The target is an FHA domain-containing protein from uncultured Acetatifactor sp.

Target sequence (residues cited without a prefix): MIGRKSGQGIPIQIEVYAGRCRNKTASLELHDRLTIGSAADCDIIFDDSEVAPLHSCIRVDGDQVYIEDLGSPQGTALNGMRIQGQNRLRSGETISIGPVEFGLRYARPERGIV

Starting antibody Fv (H: heavy, L: light, each numbered sequentially): VH: QVQLQESGGGLVQPRGSLKLSCAASGFTFSDYWMNWVRQAPGKGLEWVARITTKEFNYATYYADSVRDRFTISRDDSQSMLYLQMNNLKTEDTGIYYCVRLDNKNQLDYWGQGTTLTVSS VL: DIQLTQSPSSLAVSAGEKVTMNCKSSQNDLNGIEFEVDVAWYRQKPGQSPKLLIYWDDTRESGVPDRFTGSGSGTDFTLTISSVQAEDLAVYYCKQNFFPPTFGGGTKLEIK

Predicted starting complex, target first:
Amino acid sequence: MIGRKSGQGIPIQIEVYAGRCRNKTASLELHDRLTIGSAADCDIIFDDSEVAPLHSCIRVDGDQVYIEDLGSPQGTALNGMRIQGQNRLRSGETISIGPVEFGLRYARPERGIV
Amino acid sequence: QVQLQESGGGLVQPRGSLKLSCAASGFTFSDYWMNWVRQAPGKGLEWVARITTKEFNYATYYADSVRDRFTISRDDSQSMLYLQMNNLKTEDTGIYYCVRLDNKNQLDYWGQGTTLTVSS
Amino acid sequence: DIQLTQSPSSLAVSAGEKVTMNCKSSQNDLNGIEFEVDVAWYRQKPGQSPKLLIYWDDTRESGVPDRFTGSGSGTDFTLTISSVQAEDLAVYYCKQNFFPPTFGGGTKLEIK
Repeated sequence: MIGRKSGQGIPIQIEVYAGRCRNKTASLELHDRLTIGSAADCDIIFDDSEVAPLHSCIRVDGDQVYIEDLGSPQGTALNGMRIQGQNRLRSGETISIGPVEFGLRYARPERGIV
Repeated sequence: QVQLQESGGGLVQPRGSLKLSCAASGFTFSDYWMNWVRQAPGKGLEWVARITTKEFNYATYYADSVRDRFTISRDDSQSMLYLQMNNLKTEDTGIYYCVRLDNKNQLDYWGQGTTLTVSS
Repeated sequence: DIQLTQSPSSLAVSAGEKVTMNCKSSQNDLNGIEFEVDVAWYRQKPGQSPKLLIYWDDTRESGVPDRFTGSGSGTDFTLTISSVQAEDLAVYYCKQNFFPPTFGGGTKLEIK
């Protein structure tokens, strides 16, 4: 794995502005992807009927972080603008899925190289 | 060309009320989240409030310093942003800017500002 | 909340000179992890509203002359004006990208 030690992810922190995150996610790590949705097996779980079971995901591609809508009925928005498919995600941006709004920050992807 | 024009500032006594308006043109106002930012005389900038769009149920957010005293609202049919300010304090004195949030998370266009003075 | 500290608070230069001003973020998370913060830079000329110059640390807004350059990463960011002109008389503010947005205290640039 170029750019990271095996088994070490990118630290992620979320701050919920609207909605309820079920799984107390203060110390998540992004290895390849994190799933977001209402299903119990998502990495980030929002308990809301307007959030799809598998709504969106955050993933690493090269040295960049992306947000992707997984075909959800309500869509995924970044900073108030609906994305189509995927979009580059910068640390600190606001993500909206249905009635849920949250901020997401991450450490620089290459900081773990030793 | 994006234009934002604030109005409604003036002189108000402490504990008074005032409503600011902002007329928007040159862009599809209903597609953009909108903000108020203020600047005390000779001081820096302070974010005050944000309102989302209809798609996001017009959710509102406030700085702690104004929570429960200020109300942000919008009228998409008239392309207007508003700030209702109640129980005003001398600390609220300043220039109030109507500001657009773009899809890059930037406060990209600012109005010319309207001045509020809260004084006995 | 992330606090931004700008330095110097003011400076004066002659037209044609190069200036550099700094913006430093205070925020680490609770566990010592250094999260990325990106900044924007705004120019506020006397009697005018702020105008966005630079966003995402180093990307110029459309119409901004190339004498304005942003740089930095992590917690330390700079705005450089390579050859100052008379119309650059202003206060310059940095702003961080996390919600709620916060601004630095400003650097006042005067032209001798």

Every binding outcome is a prediction drawn from a modelled structure; neither is measured.

The first variant combines H:p.Asn105Phe in CDR-H3 with L:p.Ile33Leu and L:p.Phe35Leu in CDR-L1. H:Asn105 rests against Asn79, L:Ile33 against Pro11, and L:Phe35 across Pro11, Ile12, Gln13, Arg105 and Tyr106. The combination is a large predicted loss for binding. No reliable pose emerges; leucine may cover the broad patch less well than a ring, though no change is isolated.

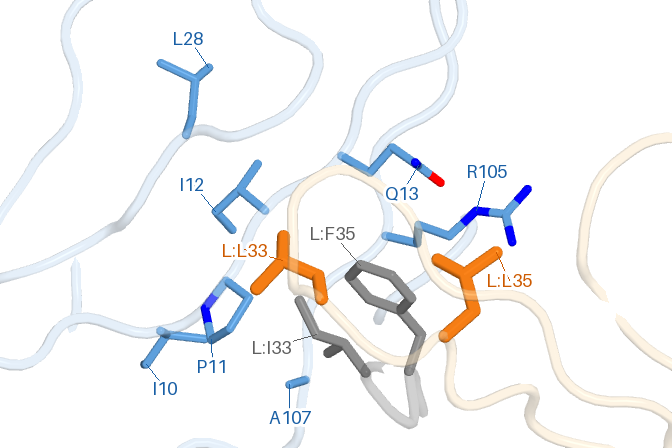
L:p.Phe35Leu and L:p.Ile33Leu overlaid on the earlier pose near Pro11, Gln13 and Arg105, with old side chains gray, new ones orange and target residues blue. Throughout, dashed lines are the polar contacts of just the one model drawn; the discussion ignores those that don't recur across predictions.

H:p.Thr52Val and H:p.Asp102Arg replace residues that graze Glu101 and Asn79, respectively. The accompanying L:p.Glu36Lys alters a residue with backbone hydrogen bonds to Ser91 and Tyr106 and a salt bridge to Arg108. This variant shows much poorer predicted binding. Its placement is uncertain, but repulsion between lysine and Arg108 plausibly contributes.

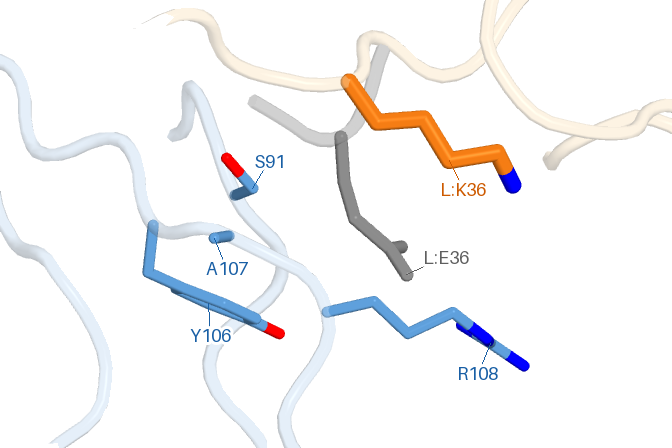
L:p.Glu36Lys overlaid on the earlier pose near Ser91, Tyr106 and Arg108.

H:p.Phe56Arg, H:p.Asp102Gly and L:p.Phe99Tyr come together. H:Phe56 in CDR-H2 lies on Ala77, Gly80 and Ser96, H:Asp102 brushes Asn79, and L:Phe99 in CDR-L3 meets Tyr17. Against the target, this form is predicted to perform far worse than the current lead, still the starting design. It cannot be placed reliably; the small, uncharged residues under H:Phe56 may suit arginine poorly.

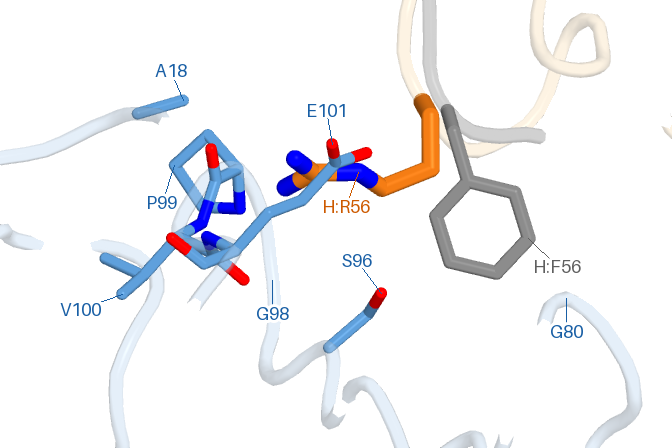
H:p.Phe56Arg overlaid on the earlier pose near Gly80, Ser96 and Glu101.

In CDR-L1, L:p.Phe35Tyr adds a hydroxyl to the ring spanning the Pro11 and Arg105 strands, while L:p.Val37Ile enlarges a residue without persistent contact. The predicted effect on binding is a large increase, and this variant becomes the current lead. L:Tyr35 keeps the ring's partners, L:Ile37 grazes Ser91 and Arg105, and L:Phe98 gains packing against Gly103. A snugger light-chain fit is plausible, although neither change can be credited alone.

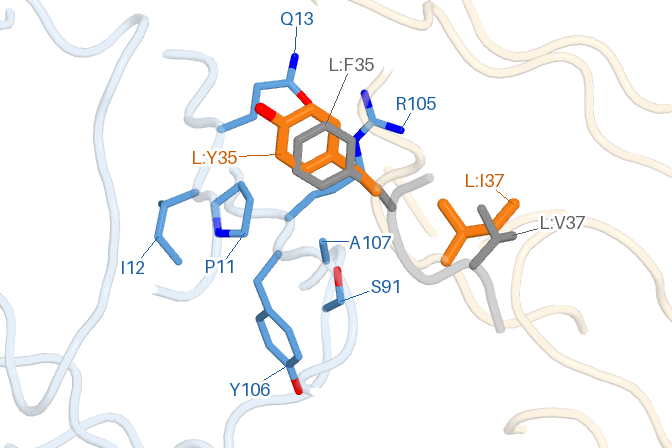
L:p.Phe35Tyr and L:p.Val37Ile with Pro11, Gln13, Ser91, Arg105 and Tyr106.

L:p.Tyr35Val replaces that ring, and L:p.Asp38Glu lengthens a residue just reaching Arg90. The variant's modelled grip on the target loosens sharply. L:Glu38 forms a salt bridge with Arg90, but L:Val35 only skims Arg105 and Tyr106. The pose shifts, separating L:Asn97 from Ser91 and L:Phe98 from Gly103. The new charge pair apparently cannot offset the lost packing.

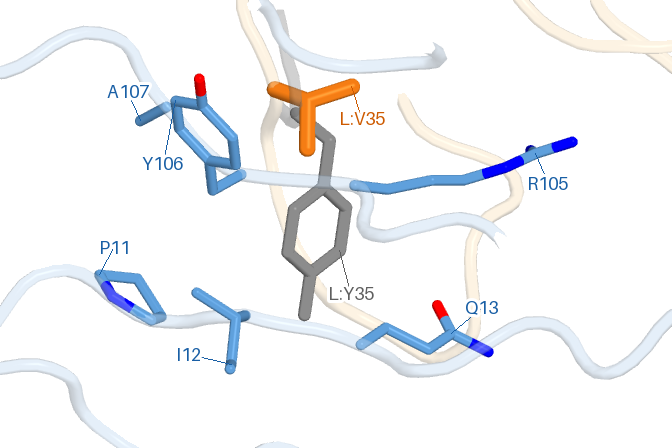
L:p.Tyr35Val with Pro11, Ile12, Gln13, Arg105 and Tyr106.

H:p.Asn105Asp puts a charge on the residue against Asn79, and L:p.Phe98Ile replaces the CDR-L3 ring covering Gly92, Gly103 and Arg105. The pair is expected to weaken the complex greatly. No dependable pose results; branched isoleucine may fit the glycine surface less well than a flat ring.

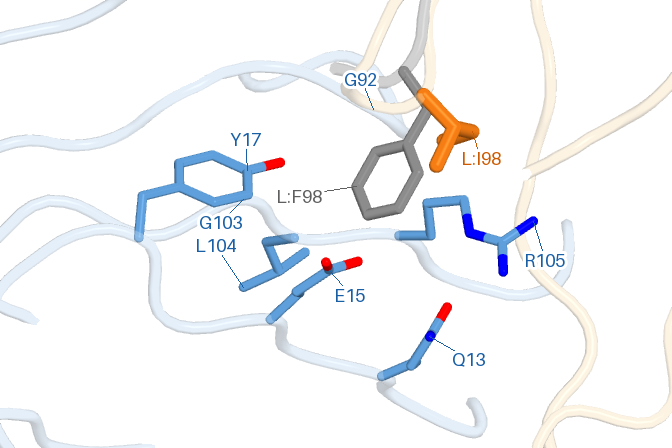
L:p.Phe98Ile overlaid on the earlier pose near Gly92, Gly103 and Arg105.

H:p.Thr52Glu alters the CDR-H2 residue grazing Glu101, and H:p.Leu101Gln a CDR-H3 residue without lasting contact. Together they are a predicted gain for binding, and both are carried forward. H:Glu52 sits near the like-charged Glu101, and H:Gln101 stays out of steady contact. H:Trp33 gains packing on Asn79 while H:Tyr32 loses Met81. These contacts do not readily explain the gain.

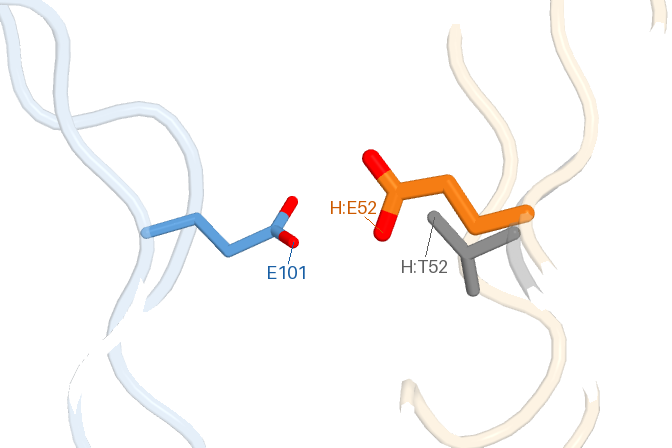
H:p.Thr52Glu beside target Glu101.

H:p.Phe56Asn and L:p.Phe99Glu substitute polar groups for the ring on Ala77, Gly80 and Ser96 and the ring on Tyr17. The variant shows far poorer computed binding. In a displaced pose, H:Asn56 skims Ser72, Pro73 and Arg82, and L:Glu99 skims Gly80 and Met81. L:Tyr35 loses Ile12, and L:Asn97 its bond to Ser91. One or both rings probably hold the antibody in register.

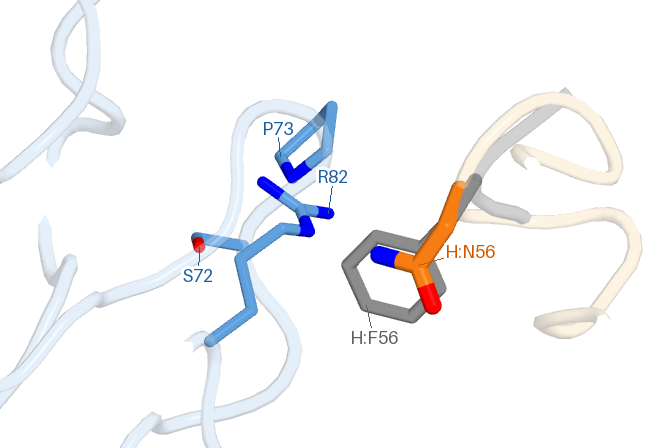
H:p.Phe56Asn near Ser72, Pro73 and Arg82, with the earlier binder overlaid on the variant's pose.

H:p.Glu52Arg reverses the charge beside Glu101, and L:p.Glu36Asp shortens the residue engaging Ser91, Tyr106 and Arg108. This form is predicted to perform far worse than the current lead. Yet H:Arg52 forms a salt bridge with Glu101, and L:Asp36 retains its predecessor's interactions. L:Tyr35 slips off Ile12, perhaps reflecting loop strain, but the contacts leave the size of the loss unexplained.

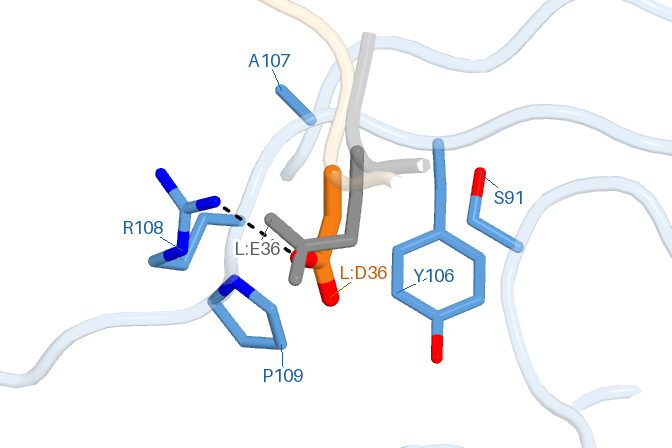
L:p.Glu36Asp with Ser91, Tyr106 and Arg108.

L:p.Glu34Gly removes a side chain at the edge of Ala107 and Arg108, while L:p.Asn97Tyr replaces a CDR-L3 residue hydrogen-bonded to the Ser91 backbone. The computed effect on binding is a large decrease. The pose is unresolved; tyrosine may crowd Ser91, or glycine may make CDR-L1 too flexible.

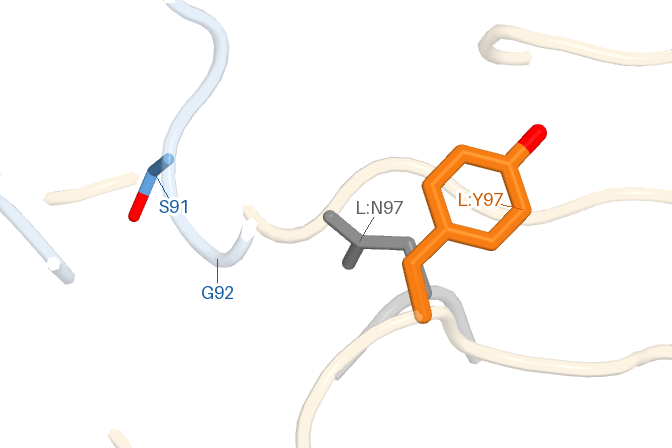
L:p.Asn97Tyr overlaid on the earlier pose near Ser91 and Gly92.

H:p.Phe56Tyr, H:p.Asn105Tyr and L:p.Phe98Tyr each introduce tyrosine. In the current lead, H:Phe56 covers Ala77, Gly80 and Ser96, H:Asn105 meets Asn79, and L:Phe98 lies on Ser91, Gly92 and Arg105. The variant's predicted grip loosens greatly. No trustworthy pose is available, but buried hydroxyls or extra bulk beside Asn79 could be responsible.

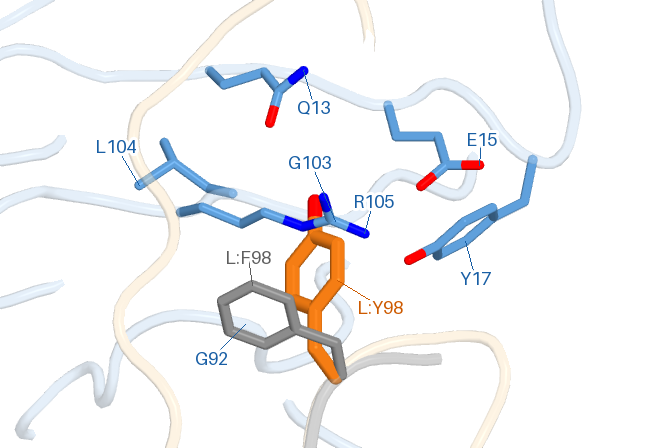
L:p.Phe98Tyr overlaid on the earlier pose near Gly92, Gly103 and Arg105.

H:p.Thr53Ser, H:p.Lys104Asn and L:p.Leu30Glu lie at the periphery: H:Thr53 has no stable contact, H:Lys104 brushes Asn79, and L:Leu30 brushes Gln13. The set is expected to strengthen the complex and enters the current lead. Of the new residues, only H:Asn104 grazes the target, at Asn79. Elsewhere, L:Glu36 gains packing on Arg111 and a hydrogen bond to the Arg108 backbone, the L:Phe99 backbone bonds to Tyr17, and L:Asn97 loses its Ser91 bond. The benefit therefore seems indirect.

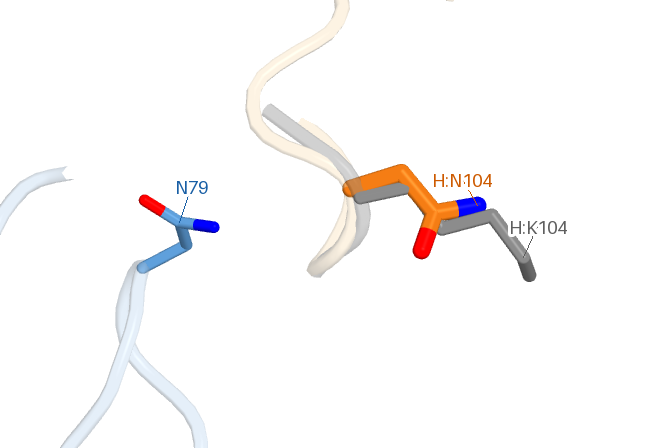
H:p.Lys104Asn beside target Asn79.

L:p.Glu34Phe adds a ring at a position skimming Ala107, while L:p.Tyr35Thr removes the one covering Pro11, Ile12, Gln13, Arg105 and Tyr106. The pair is a large predicted loss for binding. L:Phe34 still only skims Ala107, and L:Thr35 retains just Arg105. L:Gln27 loses its hydrogen bond to Arg105, and L:Glu36 its Ser91 bond and Tyr106 packing. A neighbouring ring apparently cannot stand in for L:Tyr35.

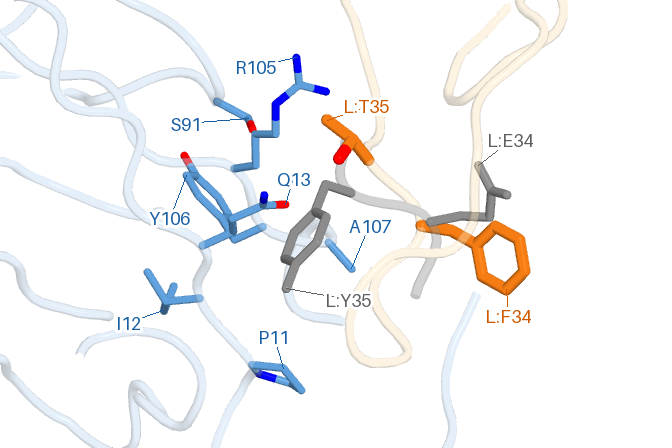
L:p.Tyr35Thr and L:p.Glu34Phe with Pro11, Arg105, Tyr106 and Ala107.

L:p.Tyr35Lys replaces the same ring, and L:p.Asp38Asn neutralizes a residue now grazing Ser91. The variant shows much poorer predicted binding. No convincing pose emerges; lysine lacks an aromatic face and may be repelled by Arg105.

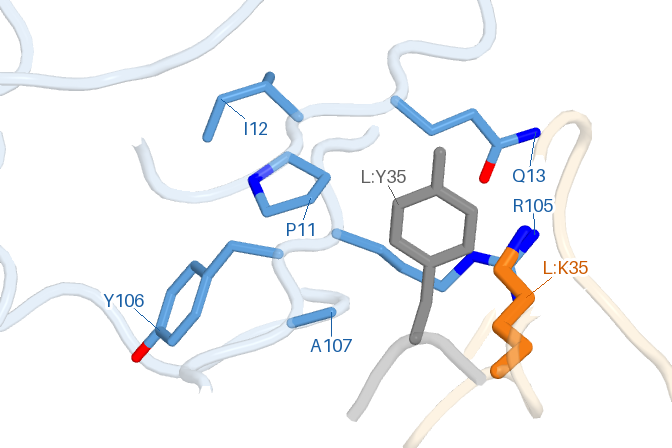
L:p.Tyr35Lys overlaid on the earlier pose near Pro11, Arg105 and Tyr106.

The best design carries H:p.Thr52Glu, H:p.Thr53Ser, H:p.Leu101Gln, H:p.Lys104Asn, L:p.Leu30Glu, L:p.Phe35Tyr and L:p.Val37Ile. Its interface is confidently modelled, and its predicted binding is far better than the starting design's.

Final sequence: VH: QVQLQESGGGLVQPRGSLKLSCAASGFTFSDYWMNWVRQAPGKGLEWVARIESKEFNYATYYADSVRDRFTISRDDSQSMLYLQMNNLKTEDTGIYYCVRQDNNNQLDYWGQGTTLTVSS VL: DIQLTQSPSSLAVSAGEKVTMNCKSSQNDENGIEYEIDVAWYRQKPGQSPKLLIYWDDTRESGVPDRFTGSGSGTDFTLTISSVQAEDLAVYYCKQNFFPPTFGGGTKLEIK

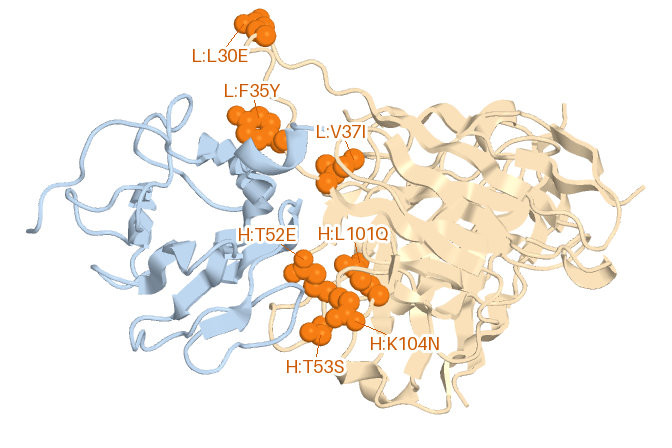
The final complex, with the target pale blue, the binder pale orange and changed side chains as orange spheres.

For this target, the predictions favor aromatic rings across the exposed strands and loops: L:Tyr35 between Pro11 and Arg105, L:Phe98 over Gly92 and Gly103, L:Phe99 against Tyr17, and H:Trp33 and H:Phe56 around Gly80. Acidic side chains meet the arginines, L:Glu36 with Arg108 and H:Glu55 with Arg82, while the small amides H:Asn103 and H:Asn105 sit at Asn79. Gains come from keeping this core aromatic while adjusting its periphery. Although no change is tested alone, the predictions disfavor non-aromatic residues at L:35, replacing the contacting phenylalanines at H:56, L:98 and L:99 even with tyrosine, shortening L:Glu36 or reversing its charge, and trading broad packing for a new salt bridge.